# Substitutions in a nanobody directed at a DUF86 protein

The target is a DUF86 domain-containing protein from Alphaproteobacteria, and the sequence used may be a single domain of it.

Target sequence: MVRRSHRLRLLDMAAQMAAIEAAVAGRDADALRQDWLLRSAVERGVEVISEASRHLDPALTAAHPEVPWRRVADIGNWMRHAYEQVDPALILAVVTDHFPALAHAVSVMLAQTPED

Starting nanobody: QVQLVESGGGLVQAGGSLRLSCAASGRTSDLFNMGWFRQAQGKEREFVATISLFVDKIYYTNSVKGRFTISRDDATNTVYLQMNSLKPEDTAIYYCAAQNNPTLKGVESLSNYVYWGQGTQVTVSS

Backbone model:
């Protein structure tokens, strides 16, 4: 059902944000530059979040203008086309600057999207 | 694909203020960083300021810190440079530039900017 699929995308976003935040906790951009595996995992997680966001109901995303939804959706496209050009400092800045608002918005949306 | 149009240049006395605007049009979703470079007569084009369109990062060259403020308006795809406490040494053609590479490295390097405006003259008289 449409609402169930939408809820699964929200759960995916929440899980990836939590995993990324844990993985980068206490690390800076140099740590990501020096650890290819960590950098690759974080980049993939951000890509998953970006793709899931493209499938959210526009009415729900419109209720959360504090999240730059268009830019969140666009980062996945950049990662697919800019292989090995994605700056670790940029990725870490995305986590720092946007995950708090995005995580809050996702939690509110989950509360509004009950299980079927 | 992307067009950049500057406005707001002019003649101003030392100590005065000007606000430059750069409106981006076309495929603006490709843009990652936008900023300002300037070129004084007889000198090389130099970095002034850049703002990320994606994260909360702003960069200034040292000589303008505390005097210039870069800001953005995502609704209009416009970047502003508020220039206060202007000095004769700020006299230059100011160019808007945009970068479509998803990076925060090399924001001061001319070679990383693929889109450029025509430039607007700023003249600061003694």
């Amino acid at each position: 059902m449409v609402r169930r699929s939408h809820r699964l995308r929200l759960l995916d976003m929440a899980a990836q944000m939590a995993a990324i935040e844990a993985a980068v906790a206490g690390r800076d951009a140099d740590a990501l530059r020096q650890d290819w595996l960590l950098r690759s995992a974080v980049e993939r997680g951000v890509e998953v979040i970006s793709e899931a966001s493209r499938h959210l109901d526009p009415a729900l995303t419109a209720a959360h203008p504090e999240v730059p939804w268009r830019r969140v959706a666009d980062i996945g496209n950049w990662m697919r086309h800019a292989y090995e050009q994605v700056d670790p400092a940029l990725i870490l800045a995305v986590v720092t600057d946007h995950f708090p608002a995005l995580a809050h918005a996702v939690s509110v949306m989950l509360a509004q999207t009950p299980e079927d | 694909q992307v067009q950049l149009v500057e406005s707001g240049g002019g003649l101003v006395q030392a100590g005065g203020s000007l606000r430059l605007s750069c409106a981006a049009s076309g495929r603006t979703s490709d843009l990652f960083n936008m900023g300002w470079f300037r070129q004084a007569q007889g000198k090389e084009r130099e970095f002034v300021a850049t703002i990320s369109l994606f994260v909360d990062k702003i960069y200034y060259t040292n000589s303008v810190k505390g005097r210039f403020t870069i800001s953005r308006d995502d609704a209009t795809n416009t970047v502003y440079l508020q220039m206060n406490s202007l000095k004769p040494e700020d006299t230059a053609i100011y160019y808007c530039a945009a970068q479509n590479n998803p990076t925060l490295k090399g924001v001061e390097s001319l070679s990383n900017y693929v889109y450029w405006g025509q430039g607007t003259q700023v003249t600061v008289s003694s």

The target site combines helical residues (R70, R71, V72, D74, I75, W78, A89, L90, A93, V94, D97 and H98) with loop residues (P68 and E84 through D87). Numbering runs sequentially along each chain and follows no antibody scheme.

Every structure, and every gain or loss in binding, is a computational estimate rather than a measurement. Each design is compared with the parent sequence, the best one so far. The first parent is the starting nanobody, which cannot be placed reliably on the target.

## Design 1: L104F

L104F puts an aromatic ring in the binder's CDR3, where the leucine has no established contacts. The predicted consequence is that binding worsens. The variant also lacks a reliable placement, so contacts offer no explanation, and the parent is kept.

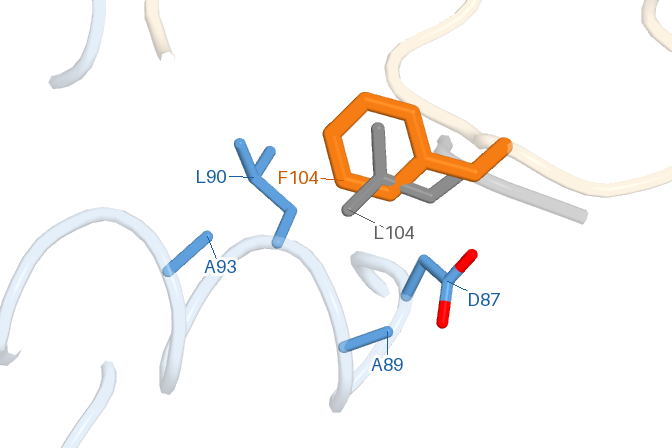
L104F near target D87, A89, L90 and A93, with the old side chain gray, the new one orange and target residues blue. Dashes in these pictures mark polar contacts in a single prediction; some don't hold up in repeat predictions, and the text doesn't count them.

## Design 2: F54D

F54D exchanges a CDR2 ring, whose partners are undefined, for a short acidic side chain. Relative to the parent sequence, the variant reduces predicted binding. Its position on the target remains uncertain, and it is set aside.

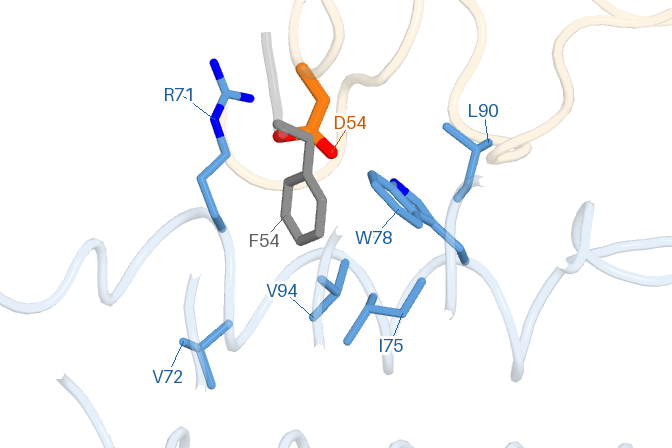
F54D with target R71, V72, I75, W78, L90 and V94.

## Design 3: F54W

F54W enlarges the same ring to an indole. The binder bearing it is expected to engage the target less tightly than the parent does. Again no dependable complex emerges to suggest why, and F54 stays.

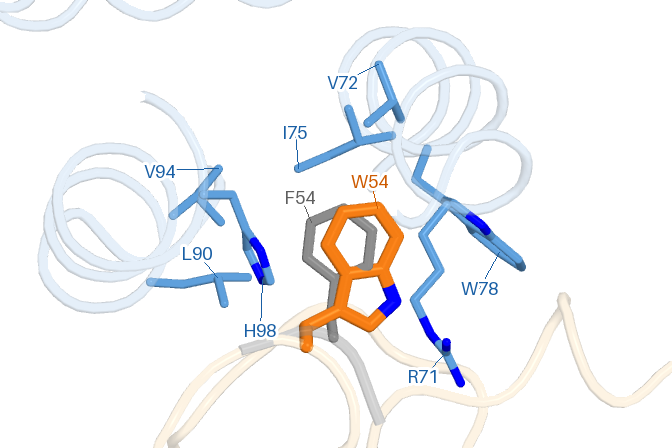
F54W with target R71, V72, I75, W78, V94 and H98.

## Design 4: F32N and L104Q

F32N in CDR1 and L104Q in CDR3 replace hydrophobic residues, neither with known partners, by polar amides. The pair is a predicted loss for binding. The binding mode is still unresolved, so the cause is unknown, and both substitutions are dropped.

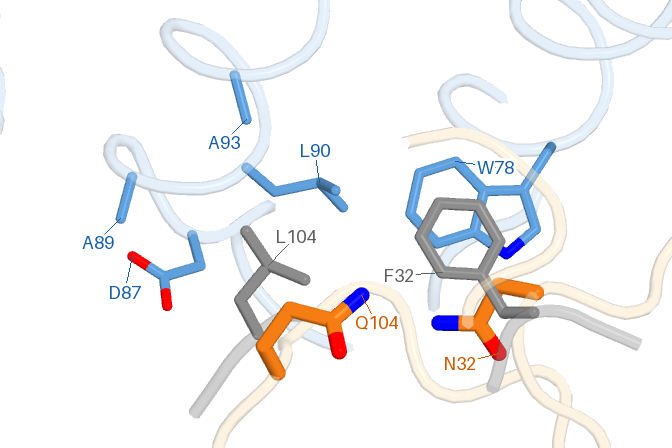
F32N and L104Q with target W78, D87, A89, L90 and A93.

## Design 5: T103N

T103N changes a CDR3 threonine with no assignable contacts to asparagine. Once it is in the sequence, predicted affinity is far higher, and the complex takes on a well-defined arrangement.

N103 lies against target W78 and D87, and hydrogen-bonds to E84 and to the backbone of Q85 and D87. An asparagine amide reaches farther than a threonine hydroxyl and offers separate donor and acceptor groups, which probably lets it anchor CDR3 to this target loop. The design becomes the parent sequence.

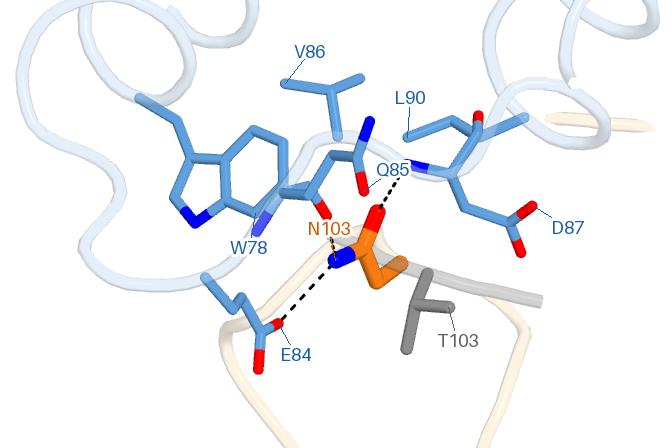
T103N with target W78, E84, Q85, V86, D87 and L90.

## Design 6: L53I and F54Y

L53I and F54Y alter neighboring CDR2 residues. L53 only grazes target R71, whereas F54 nestles among P68, R71, V72, I75, V94 and H98, with a backbone hydrogen bond to H98. With both substitutions, the modelled complex seems far more loosely bound.

The defined arrangement is lost. The tyrosine hydroxyl may be hard to bury in a largely nonpolar pocket, or isoleucine's branching may disturb the loop. Neither is carried forward.

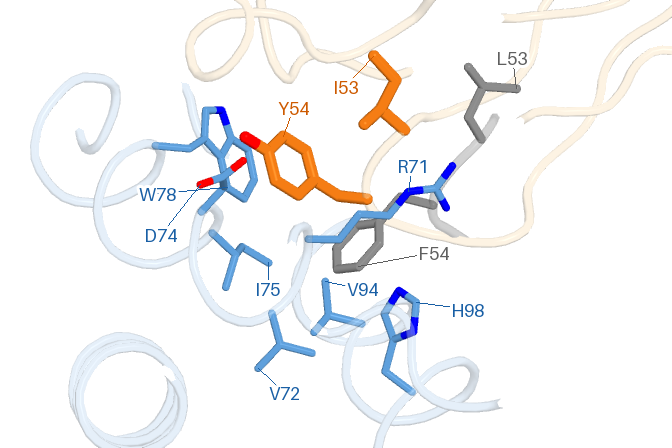
L53I and F54Y with target R71, V72, I75, V94 and H98.

## Design 7: F32I and D56G

F32I removes a CDR1 ring that rests on target R71 and D74. D56G removes a CDR2 carboxylate close to the similarly charged D97, with which residue 56 also forms a backbone hydrogen bond. Together they make predicted binding much worse.

The binder no longer docks reliably. Lost ring contact or added flexibility from glycine could outweigh any relief of repulsion, but their effects cannot be separated. The parent stands.

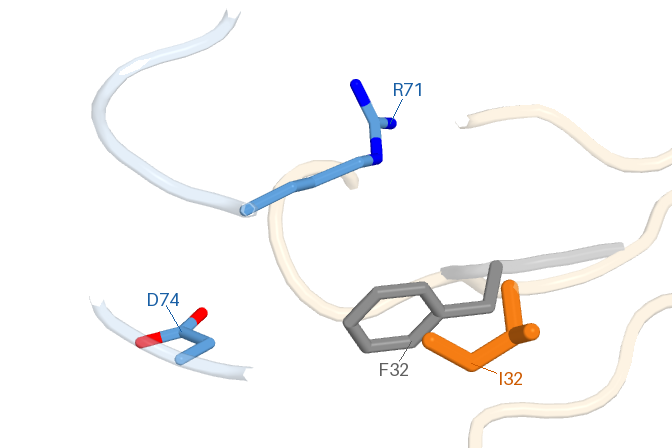
F32I laid onto the earlier design's pose, with target R71 and D74.

## Design 8: F54S and N101G

F54S shrinks the pocket-filling ring, while N101G deletes a CDR3 side chain from a position that contacts target W78 and hydrogen-bonds to E84. This variant sharply reduces predicted binding.

No trustworthy placement remains. Stripping contacts from CDR2 and CDR3 at once plausibly leaves too little to hold the binder, and the pair is discarded.

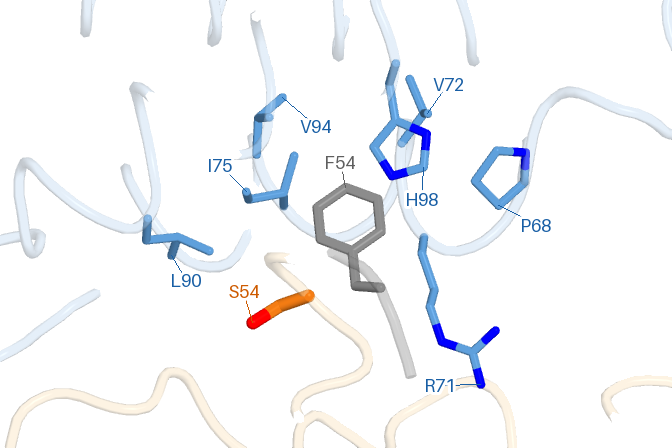
F54S laid onto the earlier design's pose, with target P68, R71, V72, I75, V94 and H98.

## Design 9: F54I

F54I keeps a hydrophobic residue at the position surrounded by target P68, R71, V72, I75, V94 and H98. The binder bearing it is predicted to engage the target far less tightly than the parent does.

This substitution alone leaves the complex undefined, so hydrophobicity appears insufficient. The pocket probably needs the reach and flat shape of a phenyl ring, and F54 is retained.

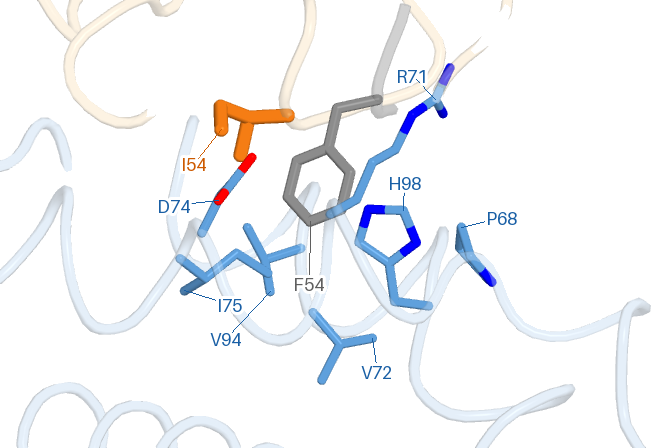
F54I with target P68, R71, V72, I75, V94 and H98.

## Design 10: D30K and D56L

D30K reverses a CDR1 charge near target D74, and D56L places a nonpolar side chain at the position bonded through its backbone to D97. The combination is a large predicted loss for binding.

Although both substitutions remove a like-charge pairing, the binder loses its stable placement. Leucine may be a poor neighbor for a carboxylate, or lysine may be repelled by target R70 and R71. Both are dropped.

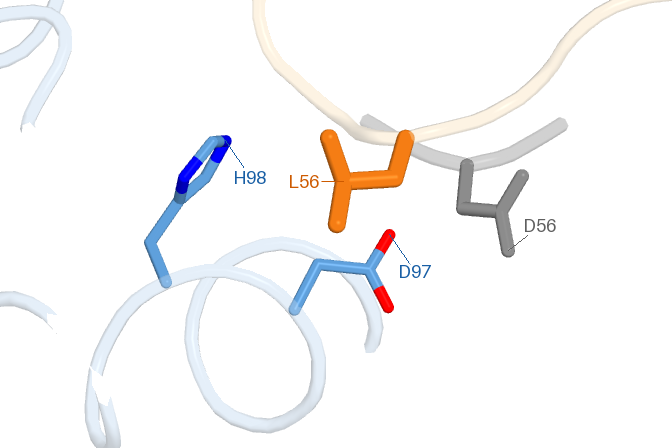
D56L with target D97 and H98.

## Design 11: L31D and V55T

L31D adds a charge to a CDR1 residue that has a backbone hydrogen bond with target R71. V55T adds a hydroxyl where CDR2 meets L90, A93 and V94. With these in the sequence, expected affinity is much lower.

The binding mode becomes uncertain. Threonine resembles valine in shape, but burying its hydroxyl against a nonpolar patch is likely costly. L31D may contribute as well, and the parent is unchanged.

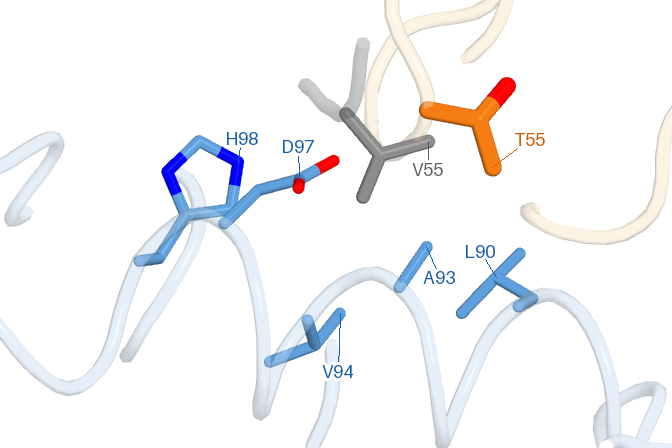
V55T with target L90, A93, V94, D97 and H98.

## Design 12: L31I

L31I shifts the side-chain branch point of the residue whose backbone bonds with target R71. With it, the modelled complex seems more tightly bound.

I31 itself only brushes R71, and the changes lie mostly elsewhere. Binder F32 moves from R71 to W78, N100 gains a backbone hydrogen bond with W78, and P102 meets I75. Binder S29 leaves R70, and D30 no longer sits close to D74. The benefit is therefore probably indirect, arising from how the loops settle. L31I joins the parent sequence.

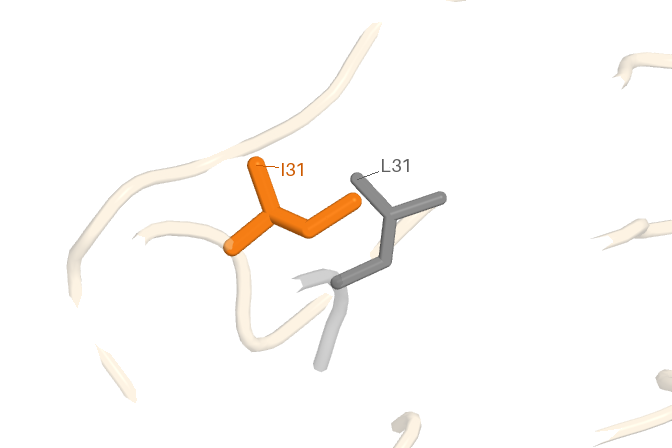
L31I, with no target residue close enough to be drawn.

## Design 13: D56N and L104F

D56N neutralizes the aspartate that lies against target D97 and bonds with it through the backbone. L104F enlarges the CDR3 leucine, which now contacts L90. The predicted consequence is that binding improves.

N56 keeps the existing contacts and adds a hydrogen bond to D97, while F104 has no persistent partner. Binder T28 gains a backbone hydrogen bond with R70, and F54 regains contact with P68. Turning repulsion into a hydrogen bond is an attractive explanation, but neither substitution is tested alone in this parent. Both are carried forward.

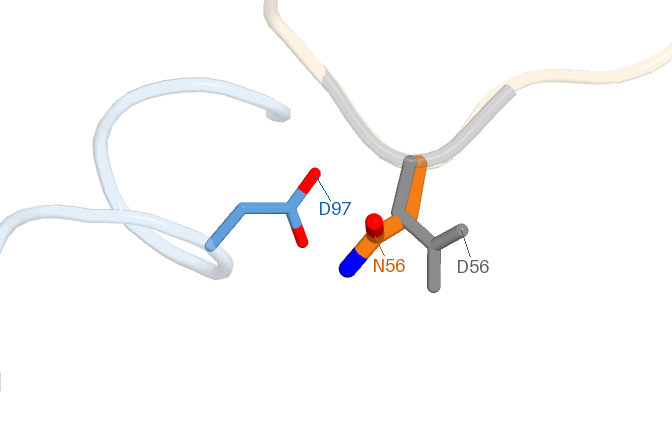
D56N with target D97.

## Design 14: I31F

I31F introduces a ring at position 31, which in the current parent again has a backbone hydrogen bond with target R71. The variant reduces predicted binding.

F31 preserves that bond. Binder S29, F32 and F104 gain contact with R70, R71 and L90, respectively, but T28 loses its bond to R70 and F32 leaves W78. The larger side chain seems to undo part of the CDR1 arrangement that accompanies isoleucine, so I31 stays.

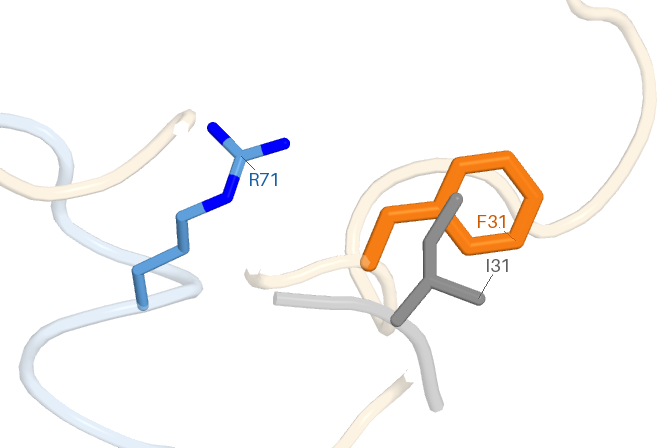
I31F with target R71.

## Design 15: F54W and N103T

F54W enlarges the ring in the pocket between target P68, I75, V94 and H98. N103T restores threonine where asparagine bonds with E84, Q85 and D87 and touches V86. This binder is predicted to engage the target far less tightly than the parent does.

It cannot be positioned with confidence. Reversing T103N could account for that by itself, so the cost of tryptophan here is unclear. Neither substitution is kept.

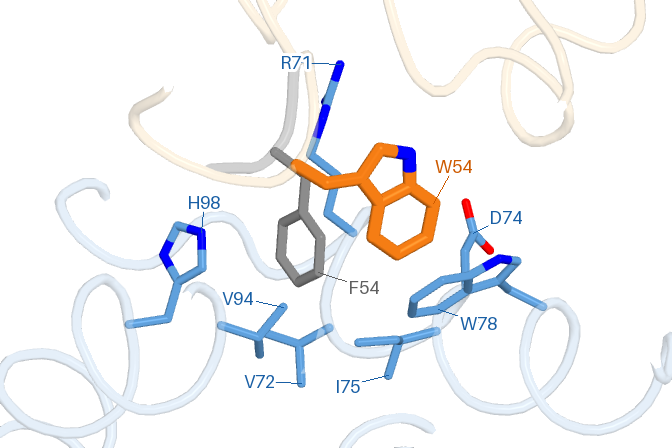
F54W with target R71, V72, D74, I75, W78, V94 and H98.

## Design 16: N103V

N103V makes a nonpolar residue of the asparagine that hydrogen-bonds to target E84 and the backbone of Q85 and D87. It is a large predicted loss for binding.

V103 merely rests against Q85, and binder N101 also loses its bond to E84. Farther away, L53 loses side-chain contact with R71, T28 switches from R70 to R71, S29 meets R70, and binder R27 approaches the similarly charged R70. Valine and threonine are both short and branched, and presumably neither can reproduce the amide's network. N103 remains.

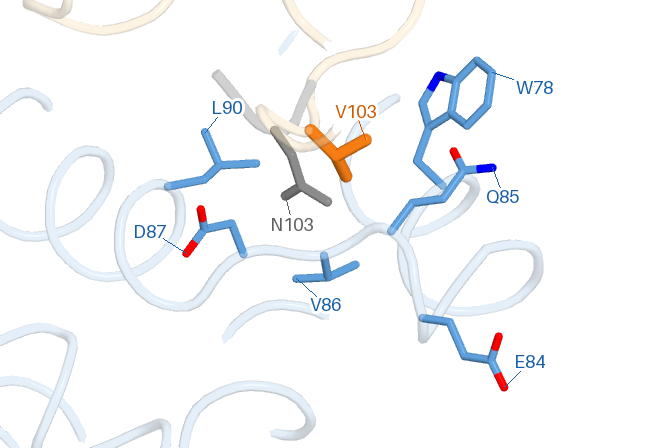
N103V with target W78, E84, Q85, V86, D87 and L90.

## The resulting nanobody

The best sequence is design 13, which carries L31I, D56N, T103N and L104F. Its modelled interface is well defined, and its predicted binding is far better than that of the starting nanobody.

Final sequence: QVQLVESGGGLVQAGGSLRLSCAASGRTSDIFNMGWFRQAQGKEREFVATISLFVNKIYYTNSVKGRFTISRDDATNTVYLQMNSLKPEDTAIYYCAAQNNPNFKGVESLSNYVYWGQGTQVTVSS

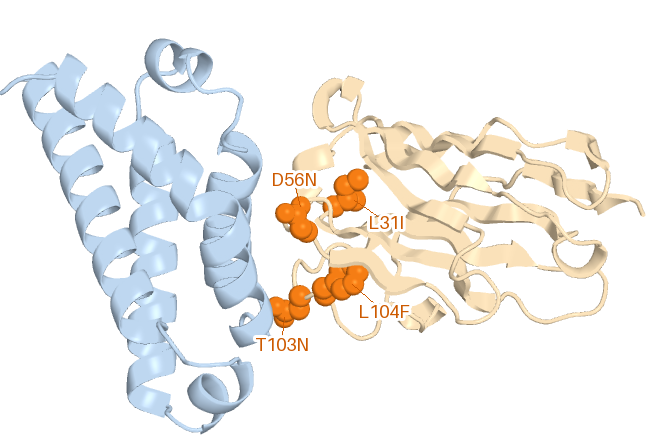
The final complex, with the target pale blue, the binder pale orange and side chains that differ from the start as orange spheres.

## What the target asks of a binder

The predictions favor an asparagine at binder position 103, bonded to the target's E84–D87 loop. Around it, N101 hydrogen-bonds to E84 and K105 forms a salt bridge with the same residue. P102 contacts I75, W78 and L90, and N100 and N101 also engage W78.

In CDR2, they favor phenylalanine at 54 for the pocket formed by target P68, R71, V72, I75, V94 and H98. Evidence from paired substitutions also supports a nonpolar V55 against L90, A93 and V94, and a neutral hydrogen-bonding N56 beside D97. In CDR1, isoleucine is preferred at 31, apparently for helping F32 lie against D74 and W78. Backbone hydrogen bonds from T28 to R70, and from I31 and L53 to R71, complete the interface. F104 has no demonstrated benefit of its own.

The predictions most clearly disfavor threonine or valine at 103, isoleucine at 54 and phenylalanine at 31. No replacement tried for F54 appears in an improved design. Removing a like charge is not sufficient either, since the designs with glycine or leucine at 56 both fare much worse, although each carries a second substitution.